The target was a GCN5-related N-acetyltransferase from Zymomonas.

Target sequence: MPQRPFISRIRKSNSGDGQRVMKIWRDAVQETHLFLKAKDRFEIEKSLSDFLPMASLWLAVDDSDNAIGFMLCSHNHLEALFIDPHFMGQGIGRRLVQQAISFCNDILSVDVNEENSQALGFYRHLGFIETGRSKTDRQGYPYPLIFMHLPRNILK

Starting minibinder sequence: MSDVEKLEAAIEKRIGELTPEEQALLRRIWKKNPEAIARLAKKFKVEAEHMAALLVYAVGRYKEDITPDNAEQVLKEEYKKYLLSQT

Every structure and every effect on binding described here was computed from a prediction of the interface, not measured.

## Variant 1: p.His50Asn and p.Tyr82Arg

Together, p.His50Asn and p.Tyr82Arg gave a large predicted loss. Binder His50 had hydrogen-bonded to the backbone of target Gln139 and lain against Tyr141, while binder Tyr82 had hydrogen-bonded to Asp137 and covered the Asp137–Gln139 loop. The variant could not be placed reliably, so its contacts were unknown. Losing rings from this loop may have mattered, but neither substitution could be blamed alone.

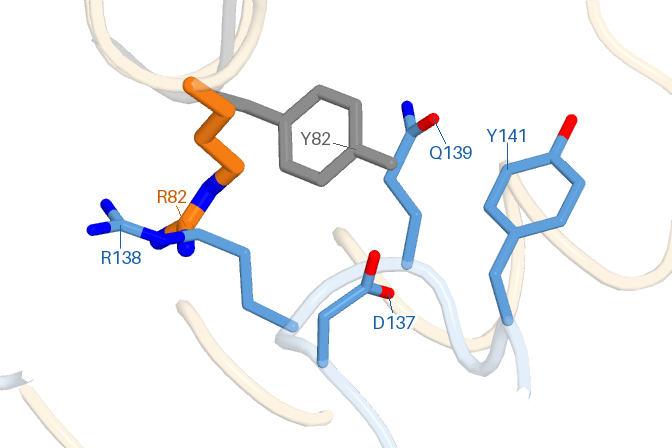
Binder p.Tyr82Arg, overlaid on the earlier pose near target Asp137, Arg138, Gln139 and Tyr141, with the old side chain gray, the new one orange and target residues blue. Here and below, any dashes link polar atoms that lie close in one sampled model; the description keeps to bonds found in a majority of the models.

## Variant 2: p.Ala53Tyr

The substitution p.Ala53Tyr left predicted binding about the same. In the binder's third helix, Ala53 had rested against target Gln139. Tyrosine kept that contact and reached Gly140, while binder Tyr82 lost touch with target Arg138. There seemed to be room for a ring but no net reward, and the starting sequence remained the working design.

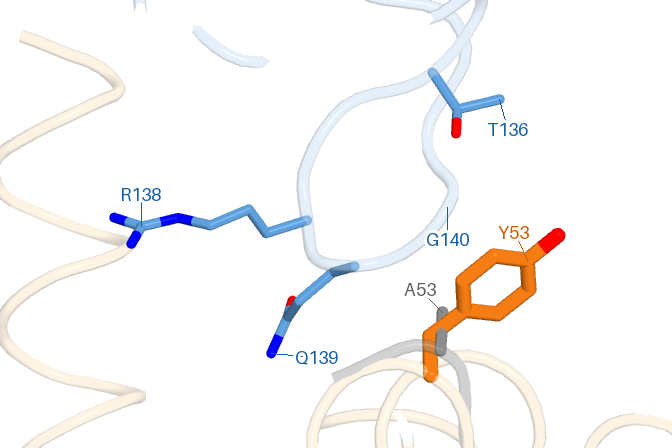
Binder p.Ala53Tyr near target Arg138, Gln139 and Gly140.

## Variant 3: p.Ala53Gly

With p.Ala53Gly, the modelled interface deteriorated. Alanine's methyl group had met target Gln139, whereas glycine only grazed Arg138 and Gln139. Glycine also tends to destabilize helices, so either lost packing or a looser helix could explain why this position tolerated growth better than shrinkage.

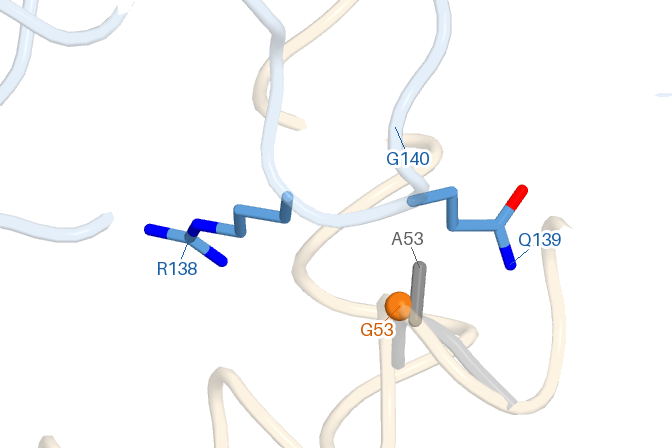
Binder p.Ala53Gly beside target Arg138, Gln139 and Gly140.

## Variant 4: p.Leu54Asn and p.Leu84Gly

The variant combining p.Leu54Asn and p.Leu84Gly was a far poorer predicted binder. Binder Leu54 had leaned on target Gln139, and Leu84, in the fourth helix, had occupied a hydrophobic pocket formed by target Leu48, Leu52, Ala80 and Phe82. No dependable binding geometry emerged. Emptying that pocket was a plausible cause, although the pairing prevented a firm assignment.

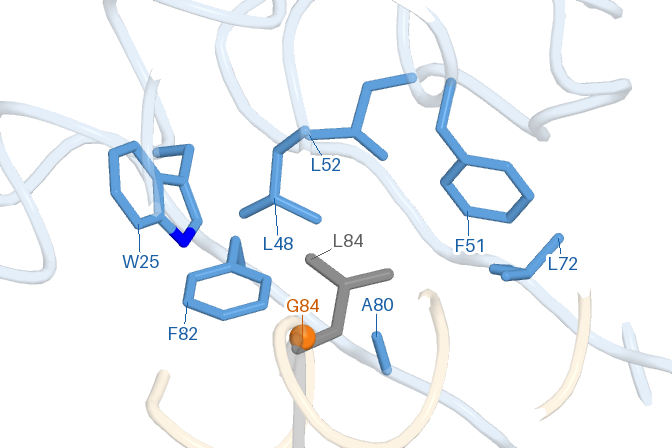
Binder p.Leu84Gly, overlaid on the earlier pose among target Leu48, Leu52, Ala80 and Phe82.

## Variant 5: p.Lys80Tyr

A predicted gain followed p.Lys80Tyr. Binder Lys80 had hydrogen-bonded to target Ser47, formed a salt bridge with Asp50 and touched Phe51. Tyrosine gave up the polar bonds and lay against Ser47 and Phe51. A ring covering this target helix may have been worth more than charged contacts that compete with water. This variant became the working design.

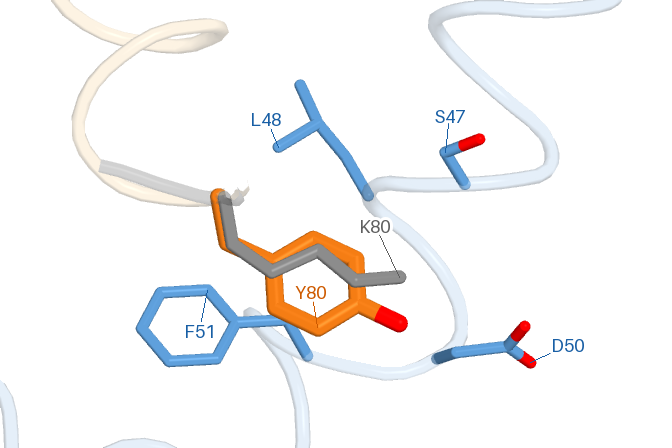
Binder p.Lys80Tyr against target Ser47, Asp50 and Phe51.

## Variant 6: p.Asp65Glu

The substitution p.Asp65Glu made no appreciable difference in silico. Asp65, in a binder loop, had only brushed target His75, and the longer glutamate found no consistent partner. The position appeared peripheral, and Asp65 stayed.

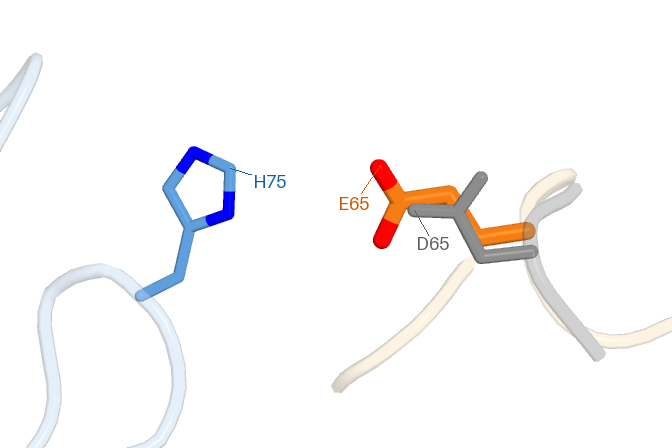
Binder p.Asp65Glu near target His75.

## Variant 7: p.Leu84Trp

Introducing p.Leu84Trp was expected to reduce affinity. Tryptophan kept leucine's contacts with target Leu48, Leu52 and Ala80, lost Phe82, and reached Phe51, Leu57 and Phe70. Binder Tyr80 also picked up target Met54. The broader contact did not explain the loss, though the rigid indole may have fitted the pocket less comfortably than leucine.

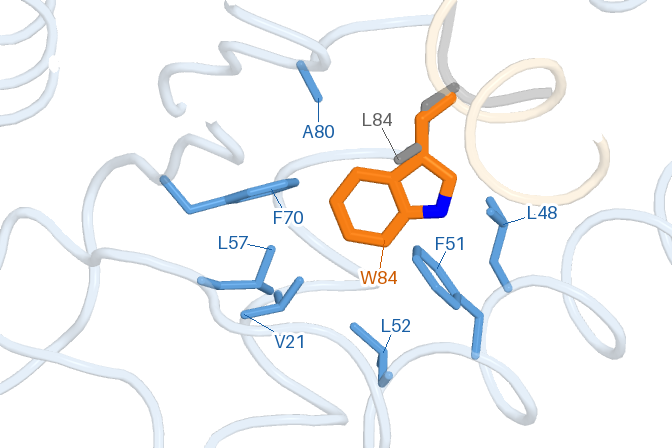
Binder p.Leu84Trp among target Leu48, Phe51, Leu52, Leu57, Phe70 and Ala80.

## Variant 8: p.Leu54Glu

The modelled interface held level with p.Leu54Glu. Glutamate touched target Gln139, as leucine had, and also Arg138, though without a salt bridge. Binder Tyr57 lost its hydrogen bond to Arg138, while binder Arg61 no longer sat near that like charge. These shifts may have cancelled. Leu54 was retained, but the position evidently did not require a hydrophobic residue.

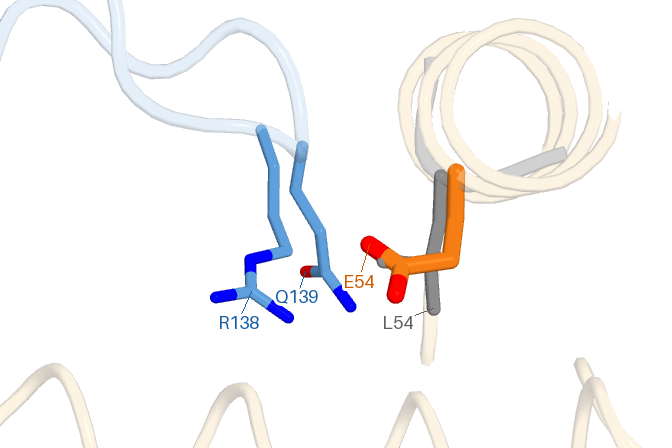
Binder p.Leu54Glu beside target Arg138 and Gln139.

## Variant 9: p.Tyr57Leu and p.Leu83Gly

The pair p.Tyr57Leu and p.Leu83Gly underperformed severely in silico. Binder Leu57 still touched target Arg138 but could not make tyrosine's hydrogen bond. Binder Leu83 had nestled against target Leu48, whereas glycine merely skimmed Ile44 and Leu48. Elsewhere, binder Arg61 lost its bond to the target Ser74 backbone, while binder Tyr82 and Gln86 gained contact with target Tyr141 and Ile44, respectively. Either substitution, or both, could have caused the loss.

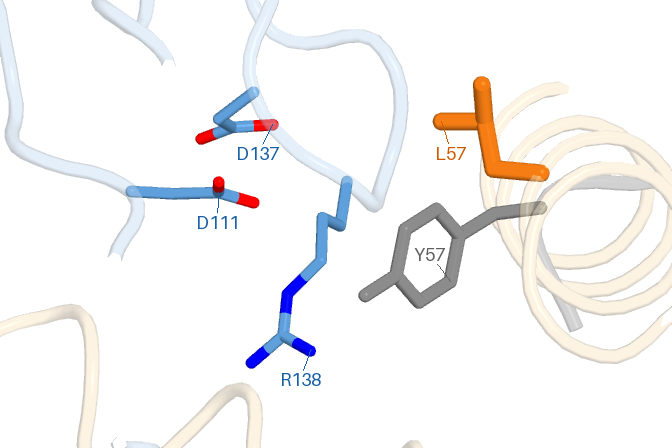
Binder p.Tyr57Leu near target Asp111, Asp137 and Arg138.

## Variant 10: p.Lys81Phe and p.Gln86Ile

With p.Lys81Phe and p.Gln86Ile, the modelled interface improved. Binder Lys81 had hydrogen-bonded to target Ser74 and formed a salt bridge with Glu79. Phenylalanine lay against both and reached hydrophobic Phe51 and Leu72. Binder Ile86, like the glutamine before it, made only glancing contact. Binder Tyr79 gained a hydrogen bond to target Ser47 as Tyr80 lost contact there. Burying the new ring seemed the likelier benefit, but it was not tested alone. Both substitutions entered the working design.

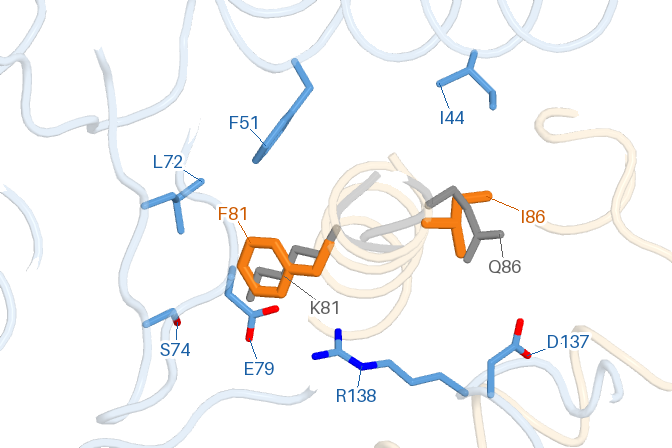
Binder p.Lys81Phe and p.Gln86Ile with target Ile44, Phe51, Leu72, Ser74, Glu79 and Asp137.

## Variant 11: p.Glu78Tyr

The p.Glu78Tyr variant was a poorer predicted binder. Binder Glu78 had formed a salt bridge with target Arg138 despite lying near acidic Glu79, and tyrosine hardly reached either. The salt bridge from binder Arg61 to target Glu79 also disappeared, as did the bond from binder Tyr79 to target Ser47. A new hydrogen bond from binder Tyr57 to target Asp111 did not compensate. Glu78 probably supported a network of alternating charges.

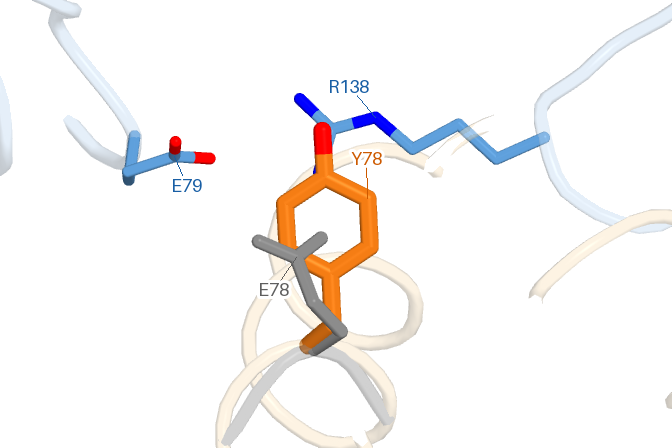
Binder p.Glu78Tyr near target Glu79 and Arg138.

## Variant 12: p.Ile86Met

Neither a predicted gain nor a loss came from p.Ile86Met. Isoleucine had lightly touched target His33, Ile44 and Asp137. Methionine settled against Ile44, but binder Tyr79 lost its hydrogen bond to target Ser47. Firmer contact at this edge brought no net benefit, so Ile86 remained.

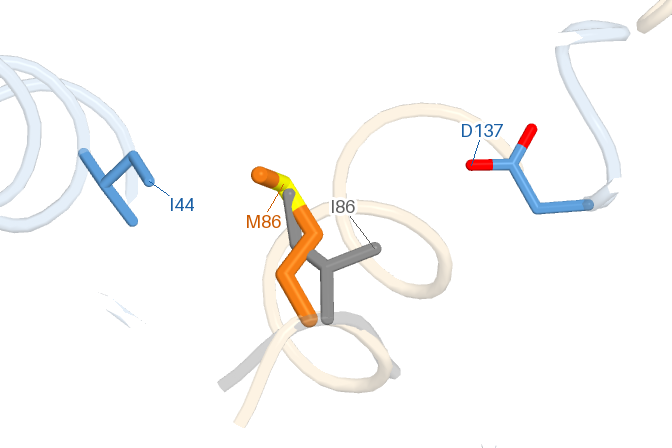
Binder p.Ile86Met near target Ile44 and Asp137.

## Variant 13: p.Leu84Val and p.Ile86Val

Combining p.Leu84Val and p.Ile86Val was expected to reduce affinity. Binder Val84 still met target Leu48, Leu52 and Ala80 and added a backbone hydrogen bond to Trp25, while Val86 only brushed Leu36. Binder Thr87 lost its hydrogen bond and packing with target Trp25, and Tyr79 its bond to target Ser47. Valine is shorter and less suited to helices, so the binder's tail may have shifted, but the two effects could not be separated.

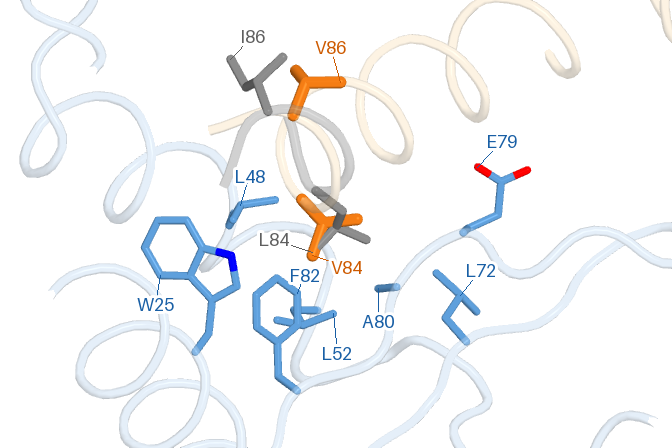
Binder p.Leu84Val and p.Ile86Val with target Trp25, Leu48, Leu52, Ala80 and Phe82.

## Variant 14: p.Tyr82His

The substitution p.Tyr82His produced a predicted loss. Histidine preserved tyrosine's hydrogen bond to target Asp137 and its contact along Asp137–Gln139, and even added a hydrogen bond to Gln139. The contacts therefore did not account for the result. Perhaps the smaller, more polar ring covered the loop less well.

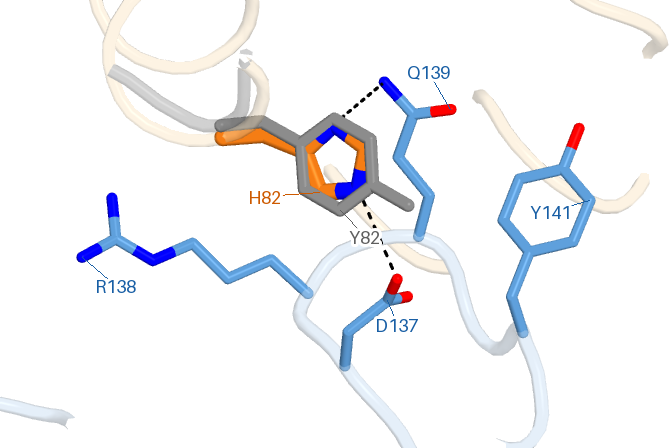
Binder p.Tyr82His against target Asp137, Arg138, Gln139 and Tyr141.

## Variant 15: p.Ser85Gln

The p.Ser85Gln variant outperformed the working design in silico. Binder Ser85 had scarcely reached target Glu79. Glutamine extended to the target's strands, hydrogen-bonding to the Asp111 backbone and resting against Asp111 and Leu145. Binder Tyr80 also regained contact with target Ser47. A longer polar side chain apparently reached a partner that serine could not, and Gln85 was carried forward.

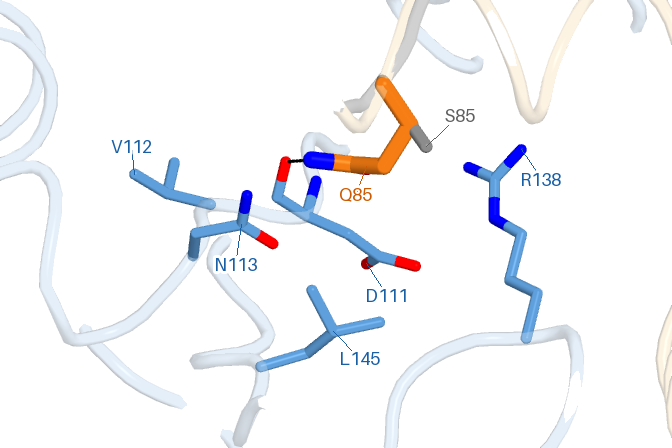
Binder p.Ser85Gln near target Asp111, Val112, Asn113 and Leu145.

## Variant 16: p.Tyr62Lys

Predicted affinity was essentially unchanged by p.Tyr62Lys. Binder Tyr62 had lain against target His75. Lysine instead met His77 and formed a salt bridge with Glu79, but approached positively charged Arg138. Binder Tyr57 and Arg61 gained bonds to target Asp111 while losing those to Arg138 and the Ser74 backbone, respectively. The rearrangement looked like an even trade, and Tyr62 stayed.

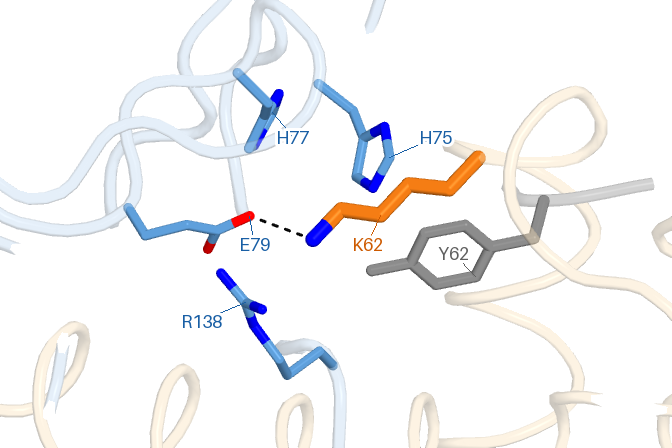
Binder p.Tyr62Lys with target His75, His77, Glu79 and Arg138.

## Variant 17: p.Tyr82Gln

The modelled interface deteriorated with p.Tyr82Gln. Glutamine kept the hydrogen bond to target Asp137 and contact with Gln139, but no longer lay across Asp137. Binder Tyr79 lost its bond to target Ser47, and binder Leu84 lost contact with target Phe82. As with histidine, the hydrogen bond alone seemed insufficient.

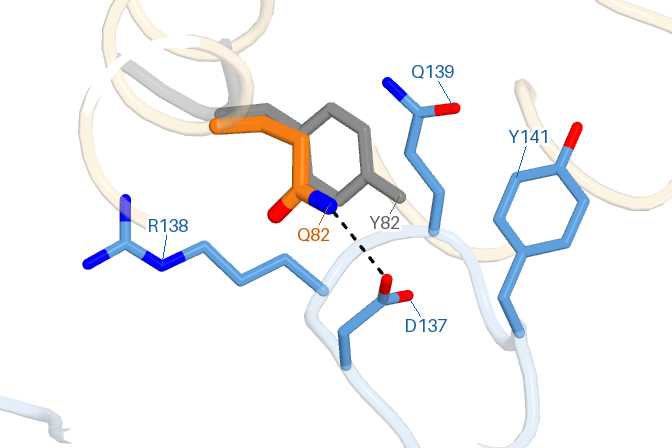
Binder p.Tyr82Gln beside target Asp137, Arg138, Gln139 and Tyr141.

## Variant 18: p.Tyr82Val

The p.Tyr82Val variant underperformed in silico. Valine touched target Arg138 and Gln139 but lost Asp137, hydrogen bond included. Binder Ile86 gained contact with target Ile44, while binder Tyr79 and Leu84 again lost target Ser47 and Phe82, respectively. Together with histidine and glutamine, this suggested that the site preferred tyrosine's combination of a broad ring and a polar tip.

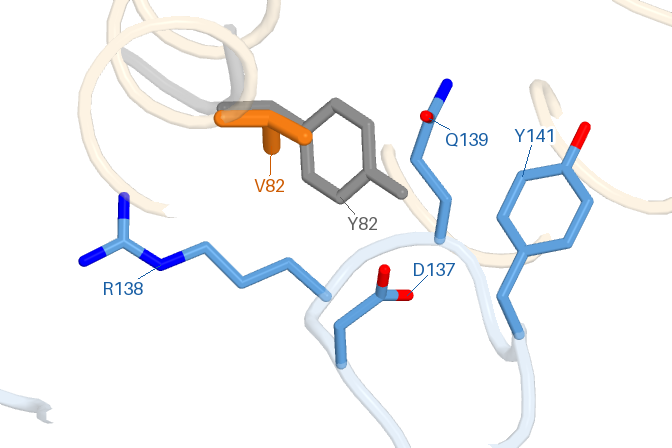
Binder p.Tyr82Val beside target Asp137, Arg138, Gln139 and Tyr141.

## What the predictions favored

The best design was variant 15, carrying p.Lys80Tyr, p.Lys81Phe, p.Ser85Gln and p.Gln86Ile. It was a far better predicted binder than the start, with a confidently modelled interface.

Final sequence: MSDVEKLEAAIEKRIGELTPEEQALLRRIWKKNPEAIARLAKKFKVEAEHMAALLVYAVGRYKEDITPDNAEQVLKEEYYFYLLQIT

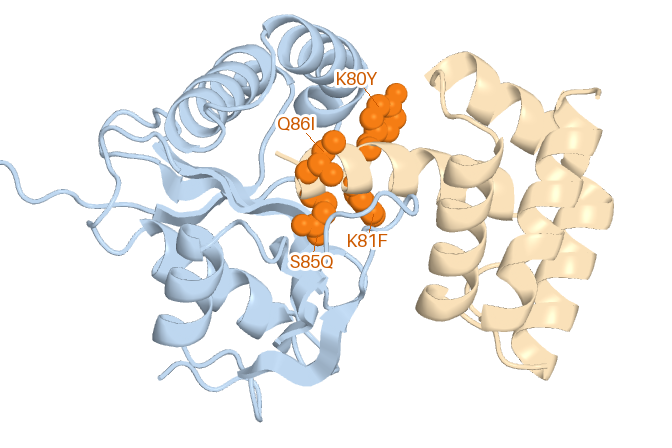
The final complex, with the target pale blue, the binder pale orange and side chains differing from the start as orange spheres.

On the target's hydrophobic surface, the predictions favored binder aromatics near Phe51: Tyr80 and, probably, Phe81. Binder Leu84 suited the pocket around target Leu48, Leu52, Ala80 and Phe82, with binder Leu83 alongside. Tryptophan at 84 fared worse, as did paired substitutions that shrank either leucine.

On the polar side, they favored binder Tyr82 over target Asp137–Gln139, Glu78 opposite target Arg138, and Gln85 reaching the target Asp111 backbone. Binder His50 and Tyr57 also bonded to the target loop, though neither was changed alone. Binder positions 54, 62, 65 and 86 tolerated the conservative or charged single substitutions tried there.

The predictions argued against glycine in the contacting helices, smaller replacements for Tyr82, and removing the charge at binder position 78. Extra contacts did not reliably help, and side chains whose shape and chemistry matched their patch of the target appeared to matter more.